# Side-chain preferences of a nanobody modelled against an ArsR-type protein

The starting design is a 116-residue nanobody that sits against a mostly helical surface of its target, an HTH arsR-type domain-containing protein from Flavobacteriaceae. Every structure and effect described here is a computed prediction, and none rests on a binding measurement.

Target sequence: MGASKTHIFSLPQNELAQVAKVLAHPARIAILEYISRQENCICNDLVDVIGLSQPTISQHLNEIKKIGLLKGTFEGKNLCYCINKERWEELQQSFNTFFTNINYNCC

Starting nanobody: QLQLVESGGGLVQAGGSMRLSCAASGSISGYYMGWHRQAPGKQRELVAAIFNELTYYDDSVKGRFTISRDNTKNTVYLQMNSLKVEDTAVYYCARLRATPGEAKYWGQGTQVTVSS

Residues are numbered sequentially along each chain, not by an antibody scheme. In CDR1, G30 and Y31 meet target R87, Y31 also hydrogen-bonds to N84, and Y32 lies against target L11 and E15. CDR2 covers the target from H7 to Q18 with A49, F51, L54 and Y56, while N52 hydrogen-bonds to target Q18 and the K66 backbone. In CDR3, R95, K104 and Y105 face an acidic patch formed by target E86 and E90. Each mutant is made from and compared with the current lead, initially this design.

## 1. G30W

Binder G30, whose backbone hydrogen-bonds to target R87, becomes tryptophan. Predicted binding is much weaker. The mutant cannot be placed reliably, so its contacts are unknown. Glycine takes little room and permits unusual backbone angles, and CDR1 may depend on either property.

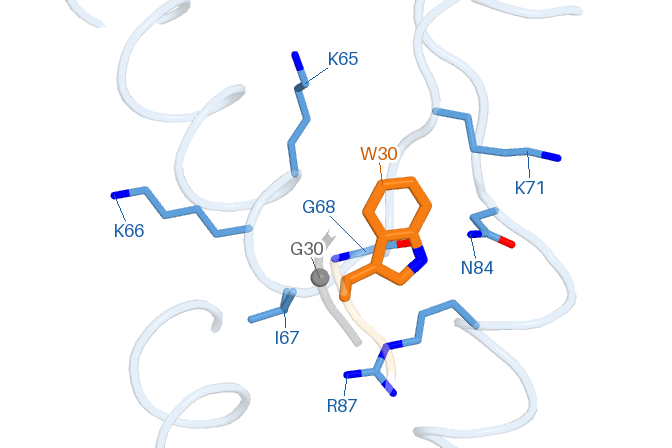
G30W near target K66, I67, G68 and R87, with the old side chain in gray, the new one in orange and target residues in blue. The close-ups each come from a single predicted structure, whose polar contacts are dashed; the text counts only contacts that most of the models share.

## 2. L54N

In CDR2, L54 rests against target N14 and is replaced by the similarly sized but polar asparagine. Predicted affinity is essentially unchanged, and the mutation is not retained. N54 only grazes target Q18, while binder N52 gains packing with K66 and binder Y105 loses packing with E86. The leucine's contact seems to contribute little in this setting.

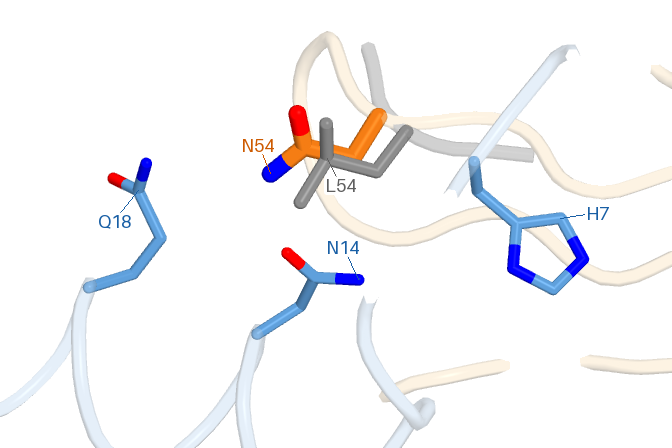
L54N beside target H7, N14 and Q18.

## 3. F51N

The ring of binder F51 lies across target E15 and Q18, and this mutant exchanges it for asparagine. Predicted affinity falls sharply, with no dependable model of the complex. Even polar target residues offer methylene groups for packing, and a short amide probably cannot cover them as a ring does.

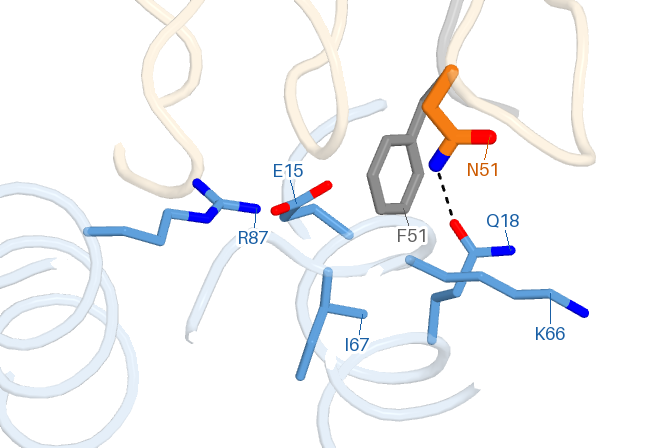
F51N with target E15, Q18, K66, I67 and R87.

## 4. G30H

Histidine takes the place of binder G30, the backbone partner of target R87. The mutant is predicted to bind far worse, and its position on the target is uncertain. Since histidine is smaller and more polar than tryptophan, the shared result suggests a problem with adding a ring here, or with losing glycine at all.

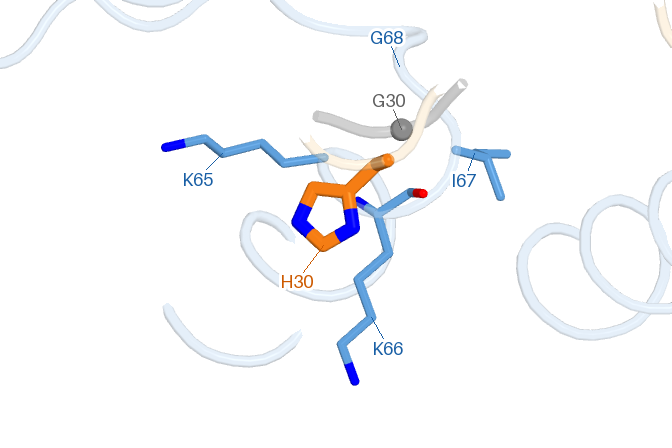
G30H laid onto the earlier design's pose, near target K65, K66, I67 and G68.

## 5. Y56L

Binder Y56, which contacts target H7 and L11, is changed to leucine. Predicted affinity is lower, and the starting design remains the current lead. No trustworthy arrangement emerges to explain the loss, although a flat aromatic ring may span these target residues better than a shorter, branched chain.

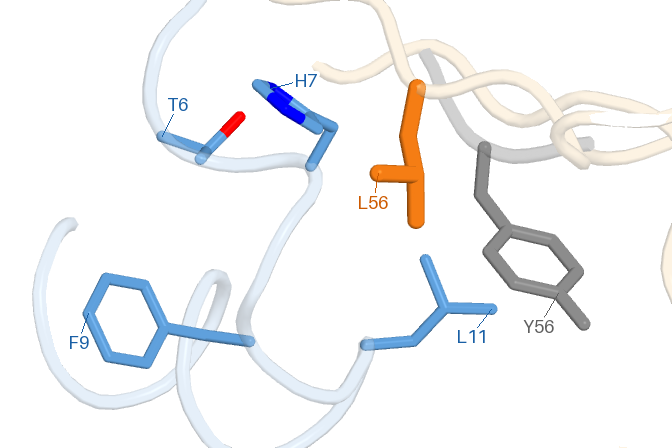
Y56L alongside target T6, H7, F9 and L11.

## 6. T99Y

In CDR3, T99 makes only a glancing contact with target P12 and is mutated to tyrosine. The mutation is predicted to boost binding, and this mutant becomes the current lead. Y99 settles against target P12, L16, S94, T97 and F98, with a backbone hydrogen bond to S94. The ring appears to reach a partly hydrophobic surface between helices that threonine leaves uncovered.

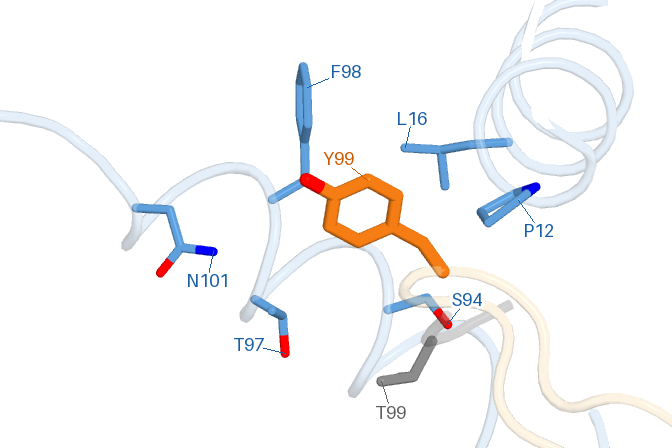
T99Y among target P12, L16, S94, T97 and F98.

## 7. Y32S/A98G

Two binder residues shrink together: Y32, which leans on target L11 and E15, becomes serine, and A98, also against E15, becomes glycine. Predicted binding is much stronger, and both mutations join T99Y in the current lead.

S32 hydrogen-bonds to target E15, while G98 merely brushes E15 and S94. Binder N52 and E53 form hydrogen bonds to target Q18 and L54 packs against it, though Y56 loses contact with target L11. Relieving crowding around E15 while offering its carboxylate a hydroxyl could explain the gain, but neither mutation can be credited separately.

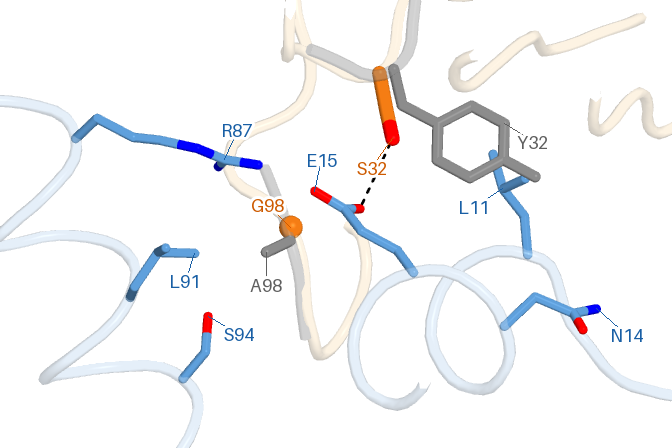
Y32S/A98G near target L11, E15, R87 and S94.

## 8. G98H

Binder G98, scarcely in contact with target E15 and S94, is replaced by histidine. Predicted affinity falls, so glycine stays. H98 hydrogen-bonds to target E15 and R87 and packs against them and V19. However, binder N52 and E53 lose their hydrogen bonds to target Q18, and binder R95 loses its salt bridge to E86. Accommodating the ring may cost more than its contacts return.

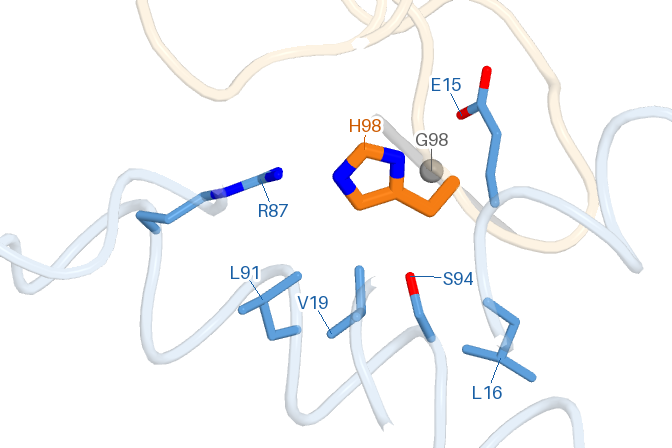
G98H with target E15, V19, R87 and S94.

## 9. G98N

The same glycine, at the fringe of target E15 and S94, now becomes asparagine. Predicted affinity rises, and G98N is carried into the current lead. N98 hydrogen-bonds to target E15 and R87 and lies against E15 and V19. Binder A49, F51 and L54 gain packing with target L11, V19 and E15 respectively, while the links from binder E53 to Q18 and from R95 to E86 are lost.

An amide can donate a hydrogen bond to glutamate while accepting one from arginine. Histidine reaches the same partners, so asparagine's advantage plausibly lies in its more compact shape.

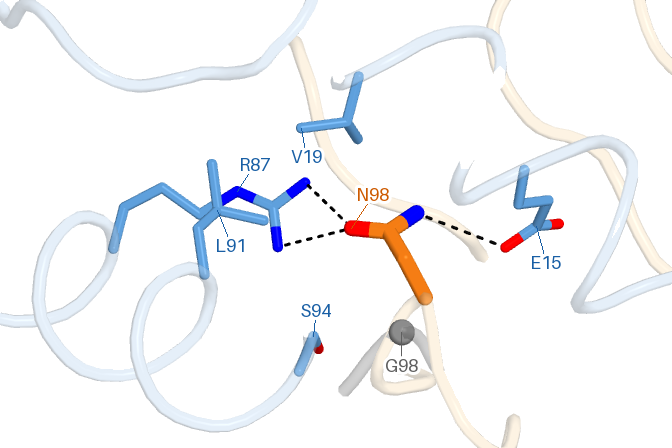
G98N among target E15, V19, R87, L91 and S94.

## 10. N98F

Phenylalanine replaces binder N98, which links target E15 and R87 and touches V19. This is predicted to diminish binding. F98 packs broadly against target E15, L16, V19, L91 and S94, but the amide's hydrogen bonds disappear. Binder K104 also loses its salt bridge to target E90, although R95 regains E86. Nonpolar contact apparently does not compensate for depriving the neighbouring charges of a polar partner.

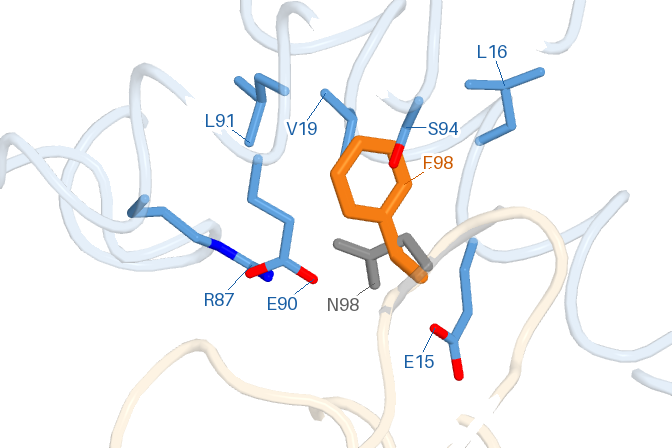
N98F surrounded by target E15, L16, V19, R87, L91 and S94.

## 11. S32R/K104H

Binder S32, hydrogen-bonded to target E15, becomes arginine, and binder K104, salt-bridged to target E86 and E90, becomes histidine. Predicted binding is far weaker, and the bound geometry is unresolved. Arginine may be too bulky beside E15 despite its complementary charge, and a mostly neutral histidine would poorly replace lysine. Either mutation, or both, could be responsible.

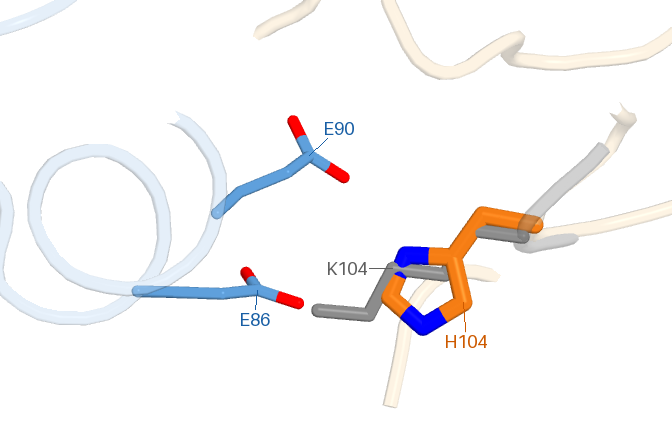
The K104H mutation of this pair, with target E86 and E90.

## 12. Y99V

Valine is substituted for binder Y99, which covers target P12, L16, S94, T97 and F98. Predicted affinity falls steeply. V99 keeps no consistent contact with the target. Binder F51 also loses target V19, while L54 loses its packing and N98 its hydrogen bond with E15. Valine is hydrophobic but probably too short, and the wider losses suggest that tyrosine helps hold neighbouring residues in place.

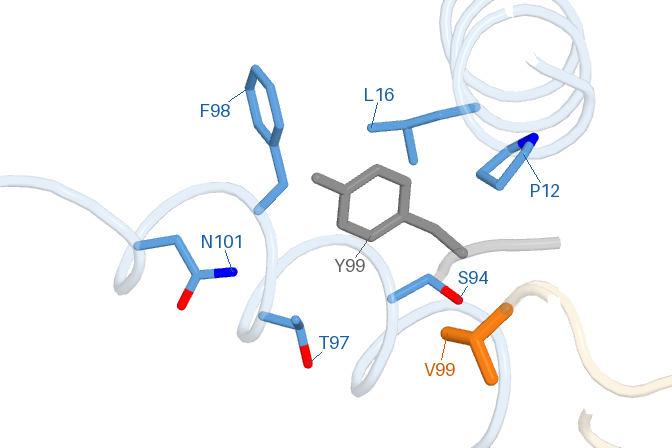
Y99V facing target P12, L16, S94, T97 and F98.

## 13. N98D

Binder N98, the hydrogen-bond partner of target E15 and R87, becomes aspartate, which has nearly the same shape but a negative charge. The mutant is predicted to bind worse. D98 forms a salt bridge with R87 but sits close to the like-charged E15, and binder L54 loses contact with E15. Repulsion likely outweighs the new attraction, which would favor a neutral residue between these opposite charges.

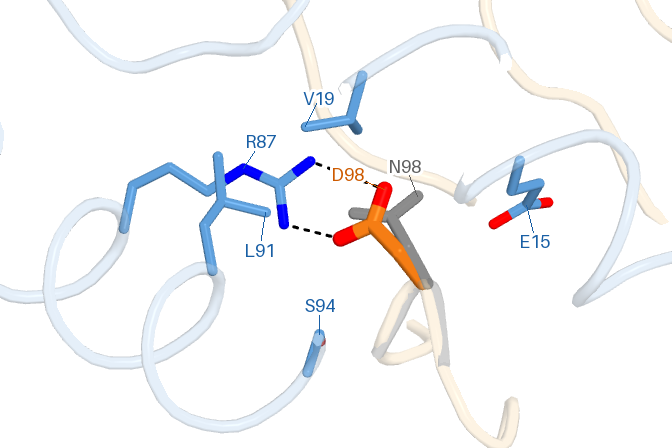
N98D near target E15, V19 and R87.

## 14. Y99S

This mutant trades binder Y99, spread over the target surface around L16 and F98, for serine. Predicted affinity is much lower. S99 packs only against target P12. Binder A49, F51 and L54 lose contacts, although CDR3 gains polar links to target E86, R87 and S94. A hydroxyl without the ring seems unable to stand in for tyrosine.

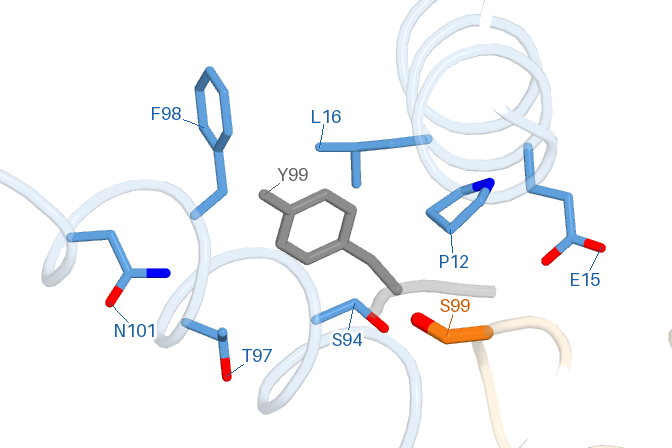
Y99S with target P12, L16, S94, T97 and F98.

## 15. P100W

Binder P100 lightly skims target P12 and T97 and is changed to tryptophan. The mutation is predicted to diminish binding greatly. W100 rests on T97, but binder A49, F51 and L54 lose their packing with target L11, V19 and E15 respectively. Proline may matter chiefly by restraining the backbone next to Y99, though the bulk of tryptophan could also be at fault.

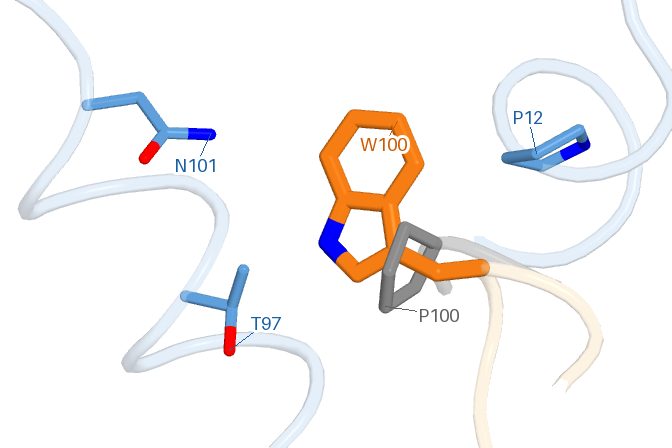
P100W beside target P12, T97 and N101.

## 16. F51R/Y99H

Binder F51, lying on target E15, Q18 and V19, becomes arginine, while Y99, against the patch around target L16 and F98, becomes histidine. The mutant is predicted to bind far worse and adopts no reliable pose. The effects cannot be separated, but single mutations at each position suggest that both benefit from a large, mostly nonpolar ring.

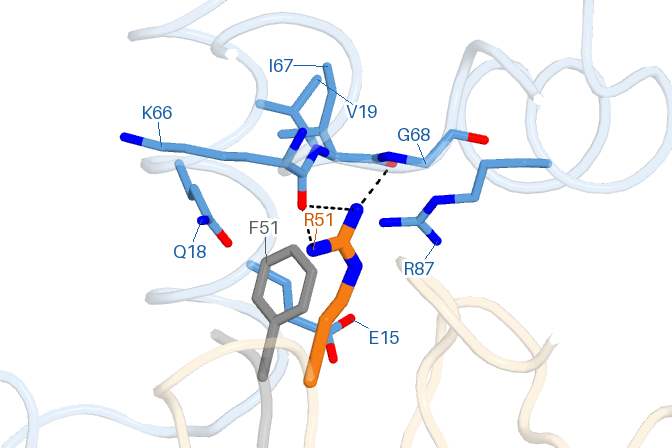
The F51R mutation of this pair, near target E15, Q18, V19 and I67.

## 17. Y99L

Leucine replaces binder Y99, whose contacts extend from target P12 and L16 to S94, T97 and F98. Predicted binding is much weaker. L99 instead packs against target E15 and makes a backbone hydrogen bond to it. Binder N98 loses its own hydrogen bond to E15, and A49 and F51 part from target L11 and V19. Together with valine and serine, this points to a need for tyrosine's reach and flat shape.

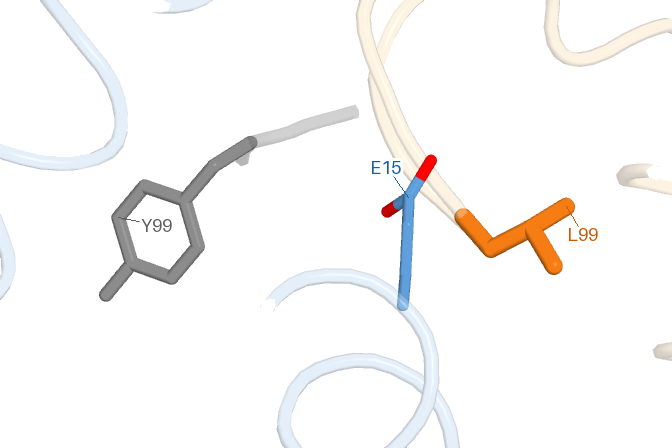
Y99L beside target E15, with the old binder laid onto the new pose.

## 18. G30W/L54K

Binder G30, bonded through its backbone to target R87, becomes tryptophan, and L54, against target N14, E15 and Q18, becomes lysine. Predicted affinity is far lower. The nanobody shifts, with W30 on target I67, G68 and R87 and K54 on T6 and N14. Binder Y31 loses its hydrogen bond to target N84, and F51 leaves V19 for L11 and N14. G30W alone is strongly unfavorable in the starting design, making it the likelier cause, although L54K may contribute.

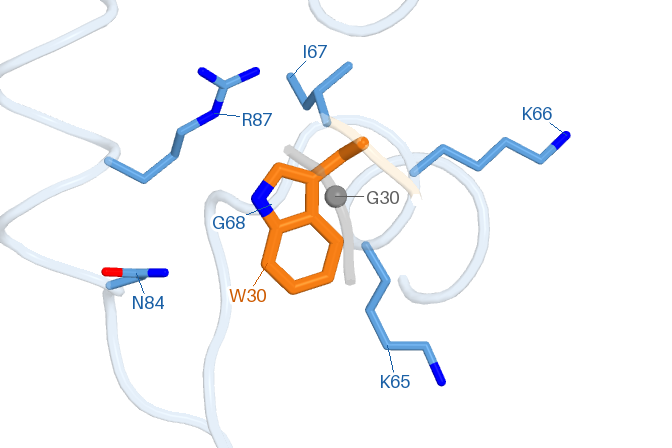
The G30W mutation of this pair, with target I67, G68, N84 and R87.

## 19. K104R

Binder K104, which pairs with target E86 and E90, is exchanged for arginine. Predicted binding is about the same, and the current lead keeps lysine. R104 preserves the salt bridges and adds packing against E86, while binder R95 regains its bridge to that residue. Positive charge seems to matter more here than which side chain carries it.

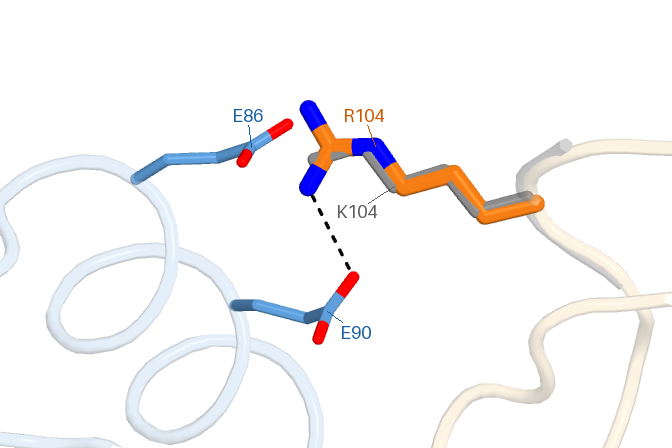
K104R opposite target E86 and E90.

## The resulting design and what the target favors

The best design overall is mutant 9, which carries Y32S/A98N/T99Y relative to the start. Its predicted binding is much stronger than that of the starting design, and its interface is modelled with confidence.

Final nanobody: QLQLVESGGGLVQAGGSMRLSCAASGSISGYSMGWHRQAPGKQRELVAAIFNELTYYDDSVKGRFTISRDNTKNTVYLQMNSLKVEDTAVYYCARLRNYPGEAKYWGQGTQVTVSS

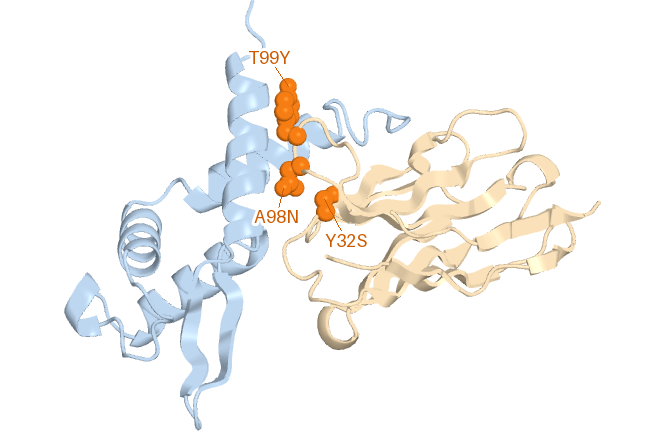
The whole final complex, with the target in pale blue, the binder in pale orange and the side chains of Y32S/A98N/T99Y as orange spheres.

The predictions favor aromatic anchors at binder positions 99 and 51: tyrosine across target P12, L16, S94, T97 and F98, and phenylalanine over E15, Q18 and V19. Tyrosine is also preferred to leucine at binder position 56, near target L11. Around target E15 they favor compact, neutral hydrogen-bonding residues, namely asparagine at 98, which also reaches R87, and serine at 32, whose benefit is seen only together with A98G. The acidic patch at target E86 and E90 is met by binder R95 and by either lysine or arginine at 104, while position 54 tolerates asparagine, at least in the starting design.

The predictions disfavor smaller, non-aromatic residues at 99, a ring or a negative charge at 98, loss of the ring at 51, and bulky replacements for G30 or P100. Additional contacts at one position are a poor guide by themselves, since several mutants gain them while losing contacts elsewhere and have lower predicted affinity.